The target is a DUF370 domain-containing protein from Bacillota, and the sequence used here may be a single domain of it. The binder is a 116-residue nanobody, numbered sequentially rather than by an antibody scheme. Nothing is assayed: all structures and effects on binding are computed.

Target sequence: MFLHLGGSTVVEGKKIIAILNLEKGSAFKNLLNNNQNKKVEDVSEGKPKALVLTDDRIYITPISSLTLNKRAKEFFLL

Starting nanobody: QVQLVESGGGLVQPRGSLRLSCAASGFVDDILQMSWYRQAPGKEREMVSTILMFANVPNYSDSVKGRFTISRDNAKNTVYLHMNSLKPEDTAVYYCNAYYDGKSPWGQGTQVTVSS

Predicted starting complex, target first:
Amino acid sequence: MFLHLGGSTVVEGKKIIAILNLEKGSAFKNLLNNNQNKKVEDVSEGKPKALVLTDDRIYITPISSLTLNKRAKEFFLL
Amino acid sequence: QVQLVESGGGLVQPRGSLRLSCAASGFVDDILQMSWYRQAPGKEREMVSTILMFANVPNYSDSVKGRFTISRDNAKNTVYLHMNSLKPEDTAVYYCNAYYDGKSPWGQGTQVTVSS
Repeated sequence: MFLHLGGSTVVEGKKIIAILNLEKGSAFKNLLNNNQNKKVEDVSEGKPKALVLTDDRIYITPISSLTLNKRAKEFFLL
Repeated sequence: QVQLVESGGGLVQPRGSLRLSCAASGFVDDILQMSWYRQAPGKEREMVSTILMFANVPNYSDSVKGRFTISRDNAKNTVYLHMNSLKPEDTAVYYCNAYYDGKSPWGQGTQVTVSS
């Protein structure tokens, strides 16, 4: 079960720890401070809308947190 | 609030080089990304390069890949655009942009003119 993050990038749904909105607020700073050792993979092409925290890295995606959360919930319902 | 000041524009010969600077002040710790855009007369403003401030990860438009390099000075909250192999089509007003808390303030712009 895979979640698309933009372009050819996909992440296994089971590896996702959190999805954070980057379009408002500064909550991303606390998440980054608590995950300083994780690599950052930016697939947003200059339009960062959401941050996806996984067990091994952080993704920056051009897809909104609302859309990603909706898609992830559909996986659990199936 | 974040304020942005660009500098370093000018007139340059084709195949020449130029370095632009953008200094950020204010609530700079909240900046997620800084970017360079450009706007030629009669055209829409277009992205040139971006950099994620917390991870120093750059991105480039296809038109500038291999010729332009974005970098930052962590100590001064300044980003640079190093422009090499300049072409007449690079002539534009170059704008700095910061993205923080859903806001995207712009600098005043700096003119880059590449003679034909």

The site on the target combines a hydrophobic patch (L22, helix residues F28 and L32, strand residues V40 and I60) with a loop running from E45 to P48. Charged residues, including E23, K29 and D42, lie around it. Each round is compared with the reference, the best design so far, which is initially the starting nanobody. Swaps always refer to binder residues.

Round 1 tests D30S+L32M in CDR1, where D30 forms a salt bridge with target K29 and the binder's L32 rests on target L22, F28 and P48. The variant is predicted to bind worse and is dropped. It has no reliable pose, so the lost charge and the more flexible methionine both remain possible causes.

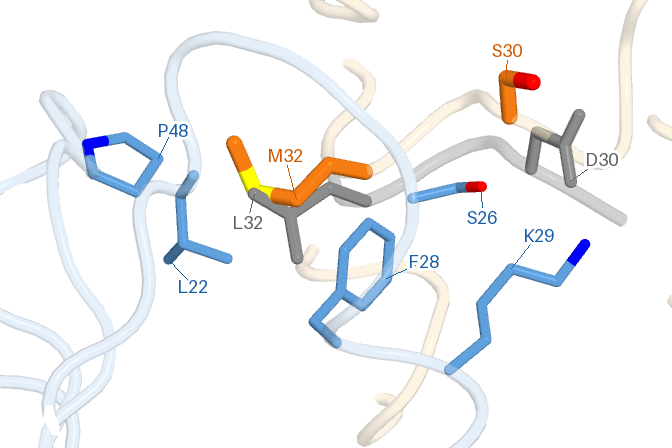
D30S+L32M near target L22, F28, K29 and P48, with old side chains gray, new ones orange and target residues blue. Here and below, any dashes link polar atoms that lie close in one sampled model; the description keeps to bonds found in a majority of the models.

Round 2 makes F54Y in CDR2, changing a ring that lies against target L32, V40 and I60. This design is predicted to bind better and becomes the reference. The tyrosine contacts target F28, K29 and L32, a move toward the helix that may keep its aromatic packing while accommodating the hydroxyl.

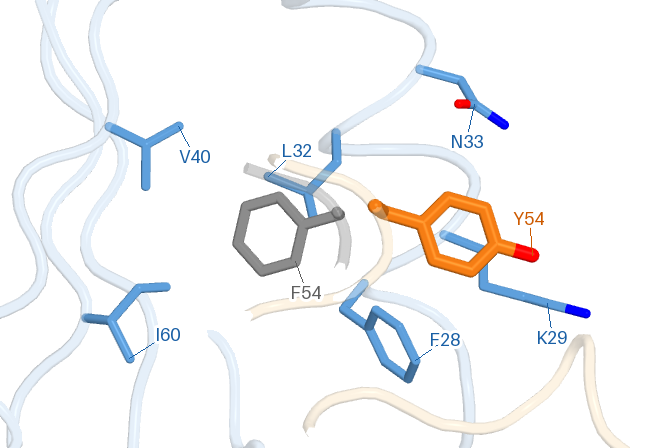
F54Y with target F28, K29, L32, V40 and I60.

Round 3 combines Q33S+Y54F. Q33 in CDR1 hydrogen-bonds to the target's G46 backbone and touches G46 and P48, while Y54 lies along the helix. The pair is predicted to bind better and is carried forward. S33 keeps the hydrogen bond and the P48 contact, and in a shifted pose F54 meets target L22, F28, L32 and I60. Binder Y99 and N59 gain hydrogen bonds to target E23 and the D42 backbone, respectively, while D30 loses its salt bridge. Only Q33S now differs from the start, so it accounts for the net gain, perhaps because a shorter polar side chain lets the surfaces settle together.

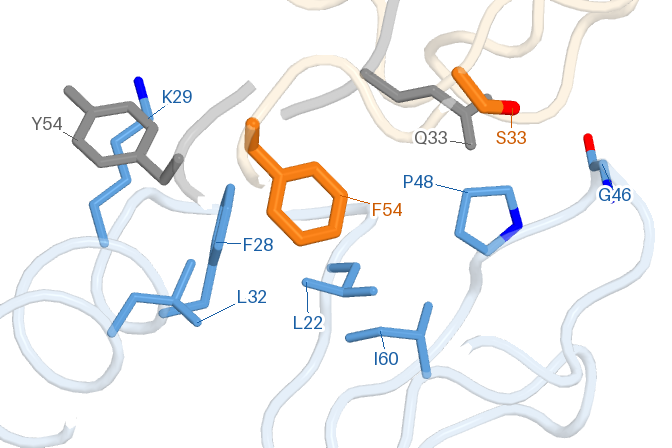
Q33S+Y54F with target L22, F28, L32, G46, P48 and I60.

Round 4 tries L52V+Y99G. L52 in CDR2 contacts target D42, P48 and I60, while Y99 in CDR3 bonds to target E23 and lies along K47, P48 and K49. The variant is predicted to bind far worse and is set aside. No dependable pose emerges. Both swaps remove contact surface, but their effects cannot be separated.

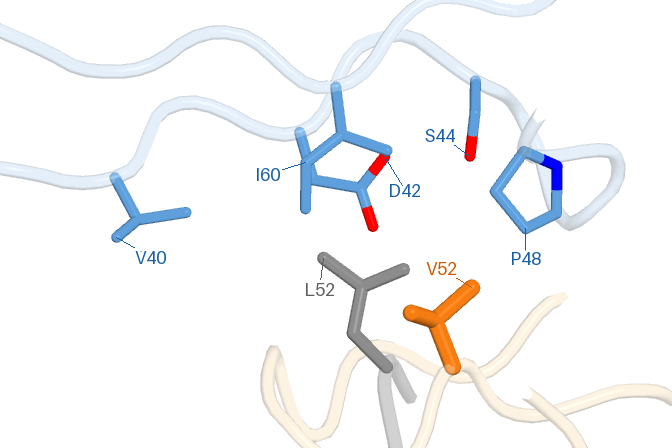
L52V, one swap of the pair, with target V40, D42, P48 and I60.

In round 5, N59K replaces the CDR2 asparagine that hydrogen-bonds to the target's D42 backbone. The lysine variant is predicted to bind better and takes over as the reference. K59 makes the same backbone bond, so the contacts do not explain the gain. A positive charge near acidic D42 may help, although no salt bridge is seen.

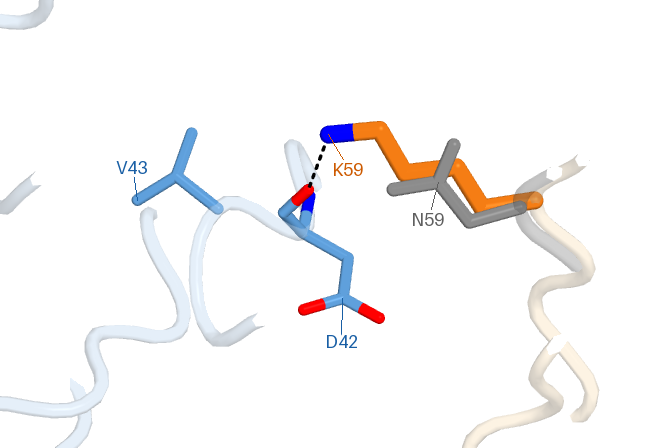
N59K beside target D42 and V43.

Round 6 introduces F54L at the ring that contacts target L22, F28, L32 and I60. The design is predicted to bind far worse, and F54 stays. The complex cannot be placed with confidence. Leucine is also hydrophobic, so the patch probably needs the breadth of an aromatic ring.

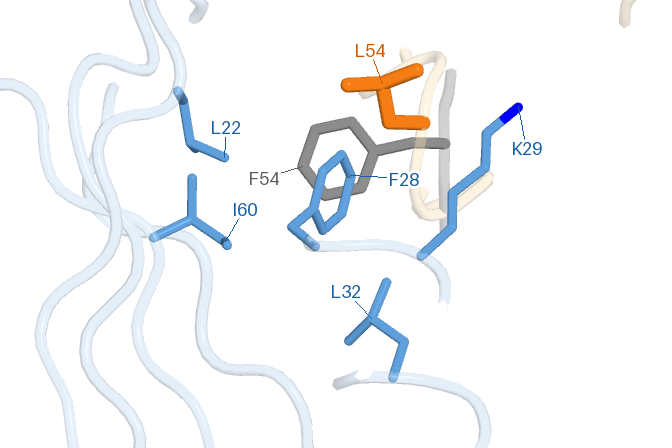
F54L with target L22, F28, L32 and I60.

Round 7 applies V57A to a CDR2 residue that leans on target V40. This variant is predicted to bind better and is the new reference. A57 still touches V40, and binder A55 regains contact with it. K59 trades its backbone bond for packing against D42, and Y99 leaves target K49. Removing the branch may let CDR2 sit more comfortably against the strand.

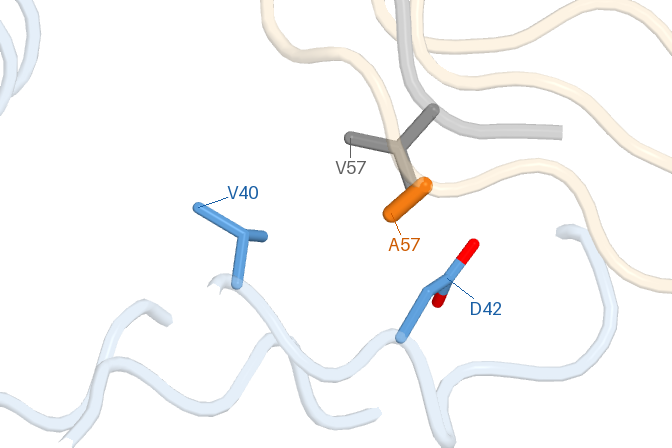
V57A beside target V40 and D42.

Round 8 tests S33V, at the serine that bonds to the target's G46 backbone and touches P48. The valine variant is predicted to bind far worse and is discarded. V33 contacts G46 and P48, but its side chain cannot form a hydrogen bond. Binder L52, A57 and framework residue M47 also lose their contacts with target P48, V40 and E45, respectively, suggesting that the branched side chain disturbs the wider fit.

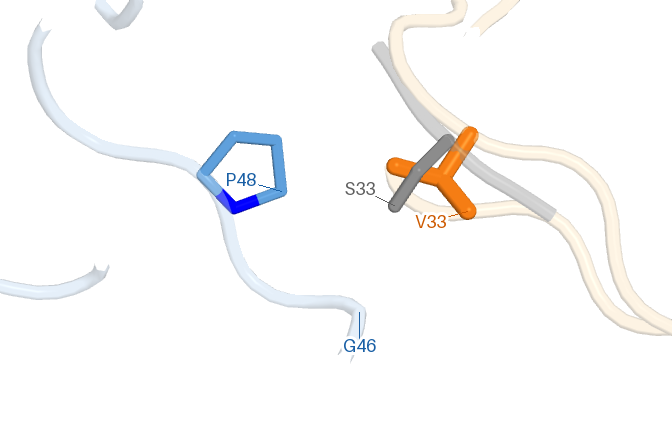
S33V with target G46 and P48.

Round 9 pairs Y99P+G102W in CDR3. Y99 bonds to target E23 and rests on K47 and P48, whereas G102 only grazes E23. The pair is predicted to bind far worse and is not kept. Its pose is uncertain. Proline removes the phenol and constrains the backbone, while tryptophan adds bulk, and either could distort the loop.

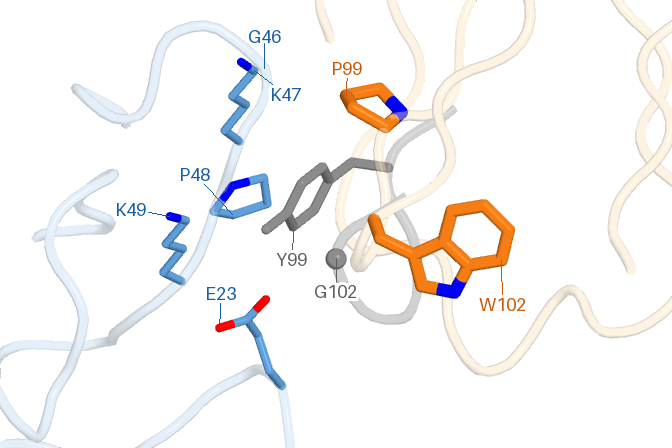
Y99P+G102W laid onto the earlier design's pose, with target E23, K47, P48 and K49.

Round 10 makes D30E, at a CDR1 position with no persistent target contact in the reference. The variant is predicted to bind about as well, and the reference is unchanged. E30 finds no lasting partner either, consistent with a neutral exchange of acids away from the interface.

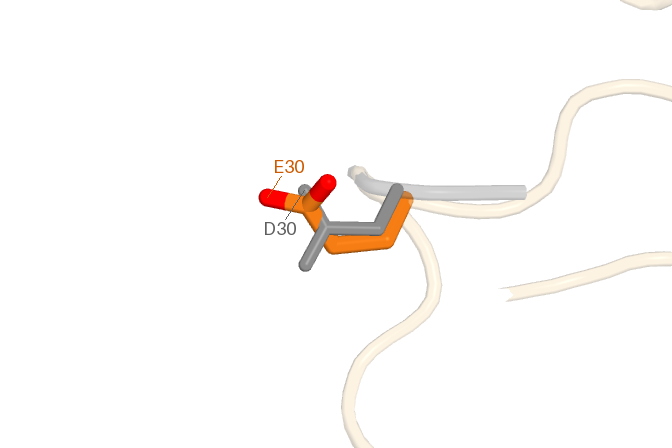
D30E, with no target residue near enough to be drawn.

In round 11, A57T alters the alanine that touches target V40. The design is predicted to bind worse, so A57 remains. T57 keeps that contact and K59 recovers its backbone bond to target D42, but F54 loses target L22. Threonine and valine both branch close to the backbone and both trail alanine, which suggests limited room here.

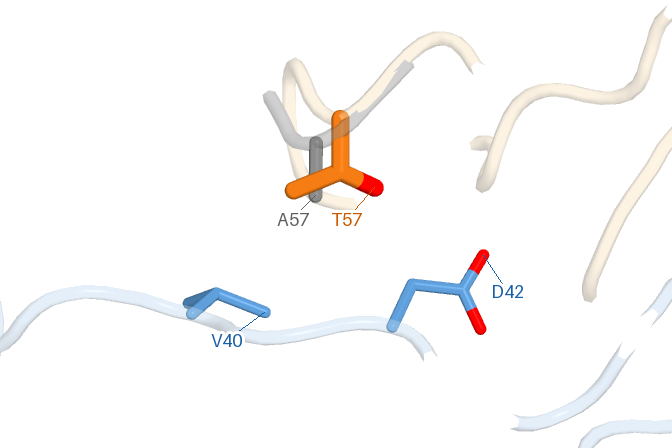
A57T beside target V40 and D42.

Round 12 tries F54Q, changing the ring set among target L22, F28, L32 and I60. The glutamine variant is predicted to bind far worse and is dropped. The model settles on no trustworthy pose. A flexible polar amide is probably a poor substitute for a ring on this nonpolar surface.

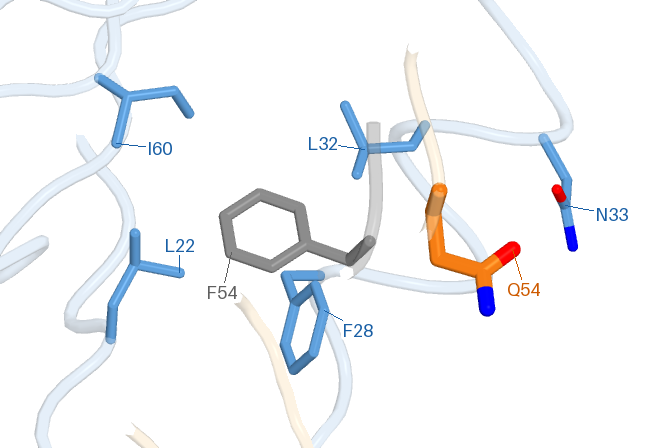
F54Q with target L22, F28, L32 and I60.

Round 13 combines L52F+A55V in CDR2, where L52 contacts target D42, P48 and I60 and A55 touches target V40. Together they are predicted to bind far worse, and neither is retained. The binding geometry is unresolved. Both swaps enlarge residues already against the target, so crowding is plausible, but it cannot be assigned to either one.

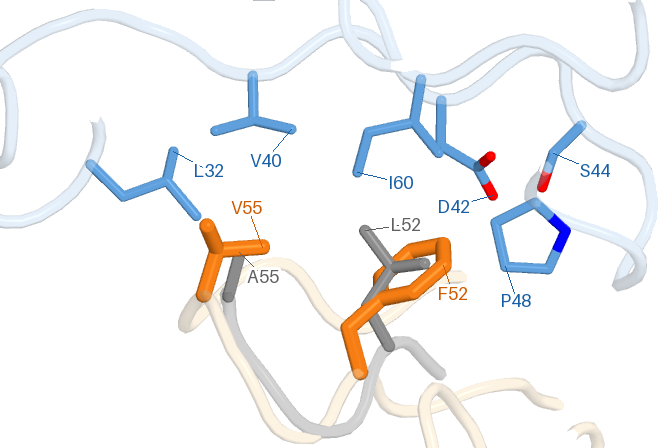
L52F+A55V with target V40, D42, P48 and I60.

Round 14 introduces T50Q at a CDR2 residue that only brushes target D42 and G46. This design is predicted to bind far worse, and T50 stays. Q50 bonds to the G46 backbone and lies against target E45, while binder M47 loses its own contact with E45. The longer side chain may intrude on a loop that is already well fitted, at a cost its new hydrogen bond does not repay.

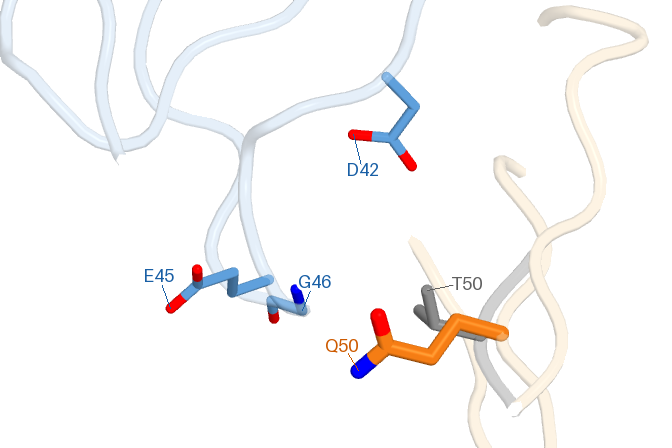
T50Q with target D42, E45 and G46.

Round 15 tests L52R+F54D. L52 meets target D42, P48 and I60, and F54 covers the neighbouring hydrophobic patch. The variant is predicted to bind far worse and is set aside. It adopts a different pose, with R52 bonding to the backbone of target G13, I16 and L77, and D54 just reaching L77 and L78. Charges in place of both hydrophobic residues probably make the original site unfavourable.

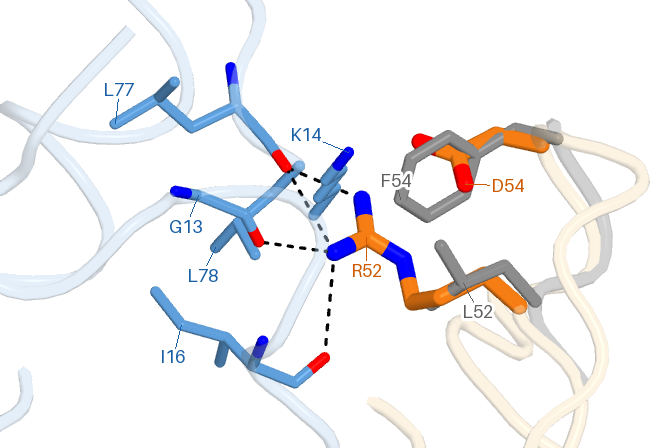
L52R+F54D with the old binder laid onto the new pose, showing target G13, I16, L77 and L78.

Round 16 applies L32S to the binder's CDR1 leucine, which rests on target L22 and P48. The serine variant is predicted to bind worse and is not adopted. S32 loses L22 and makes only marginal contact with P48, probably because it is too short and polar to cover them.

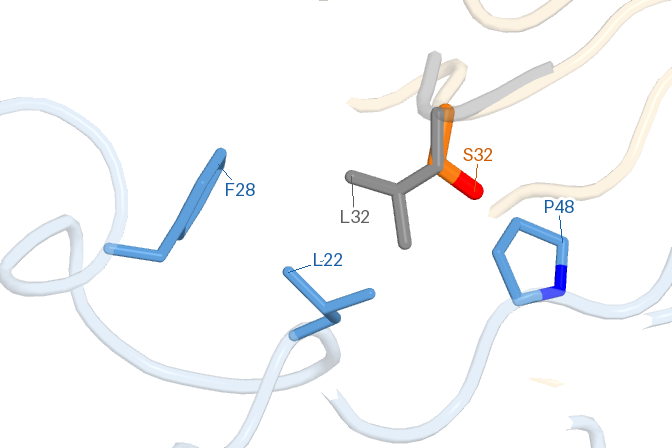
Binder L32S with target L22, F28 and P48.

In round 17, S33M replaces the serine that bonds to the target's G46 backbone and contacts P48. The design is predicted to bind far worse, and S33 remains. M33 touches both residues without the hydrogen bond. Binder D29 and D30 regain their bonds to target K29, but M47, L52 and F54 lose target E45, P48 and L22, respectively. As with valine, a larger nonpolar side chain appears to unsettle the fit.

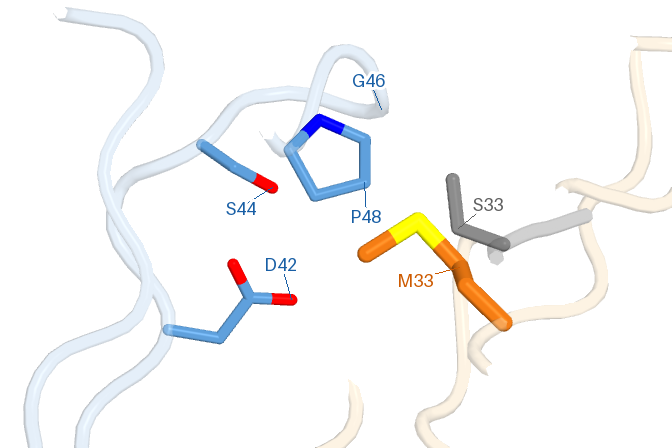
S33M with target D42, S44, G46 and P48.

Round 18 makes Y99S, at the tyrosine that bonds to target E23 and lies on K47 and P48. The variant is predicted to bind worse and is dropped. S99 retains only the P48 contact. Serine keeps a hydroxyl but evidently lacks the reach to engage E23 or K47.

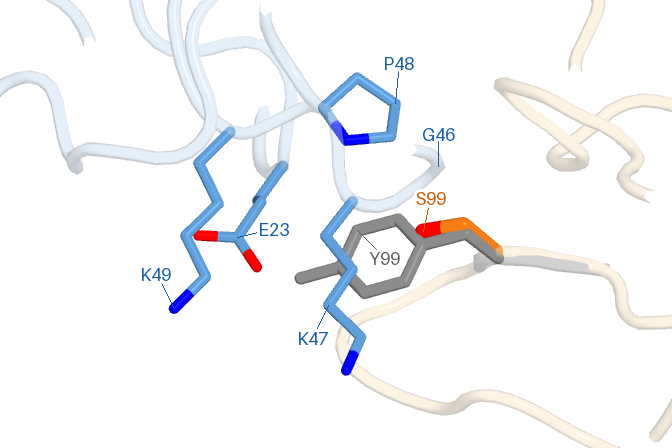
Y99S with target E23, K47, P48 and K49.

The best design is the reference from round 7, which carries Q33S+V57A+N59K. It is predicted to bind far better than the starting nanobody, and its interface is modelled with confidence.

Final nanobody: QVQLVESGGGLVQPRGSLRLSCAASGFVDDILSMSWYRQAPGKEREMVSTILMFANAPKYSDSVKGRFTISRDNAKNTVYLHMNSLKPEDTAVYYCNAYYDGKSPWGQGTQVTVSS

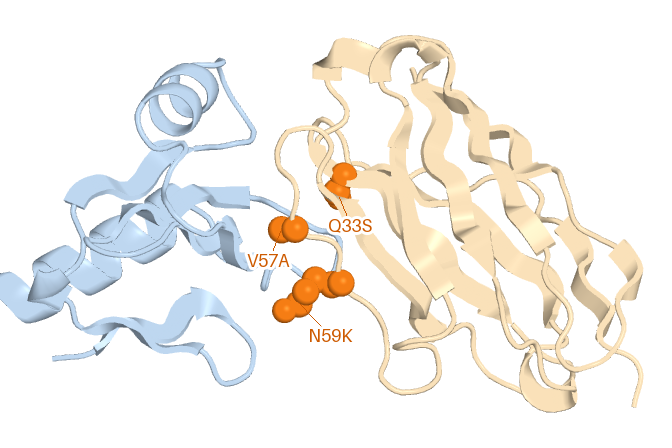
The whole final complex, with the target pale blue, the binder pale orange and side chains that differ from the start as orange spheres.

For this target, the predictions favour an aromatic ring at binder position 54, against the patch formed by target L22, F28, L32 and I60. Phenylalanine serves in the final design, and tyrosine is favoured in the starting background but is untested alongside S33. Leucines at binder positions 32 and 52 extend the hydrophobic contact to target P48, although L52 is only ever changed alongside another residue. Tyrosine at 99 spans from that loop to target E23.

Elsewhere the predictions favour small side chains: serine at binder position 33 to bond with the target's G46 backbone, and alanine at 57, which joins A55 against target V40. They also prefer lysine to asparagine at 59, near target D42. They argue against leucine or glutamine at 54, charges at 52 and 54 together, valine or methionine at 33, branching at 57, glutamine at 50, and shortening 32 or 99 to serine. An added hydrogen bond or salt bridge does not by itself improve predicted binding when packing elsewhere is lost.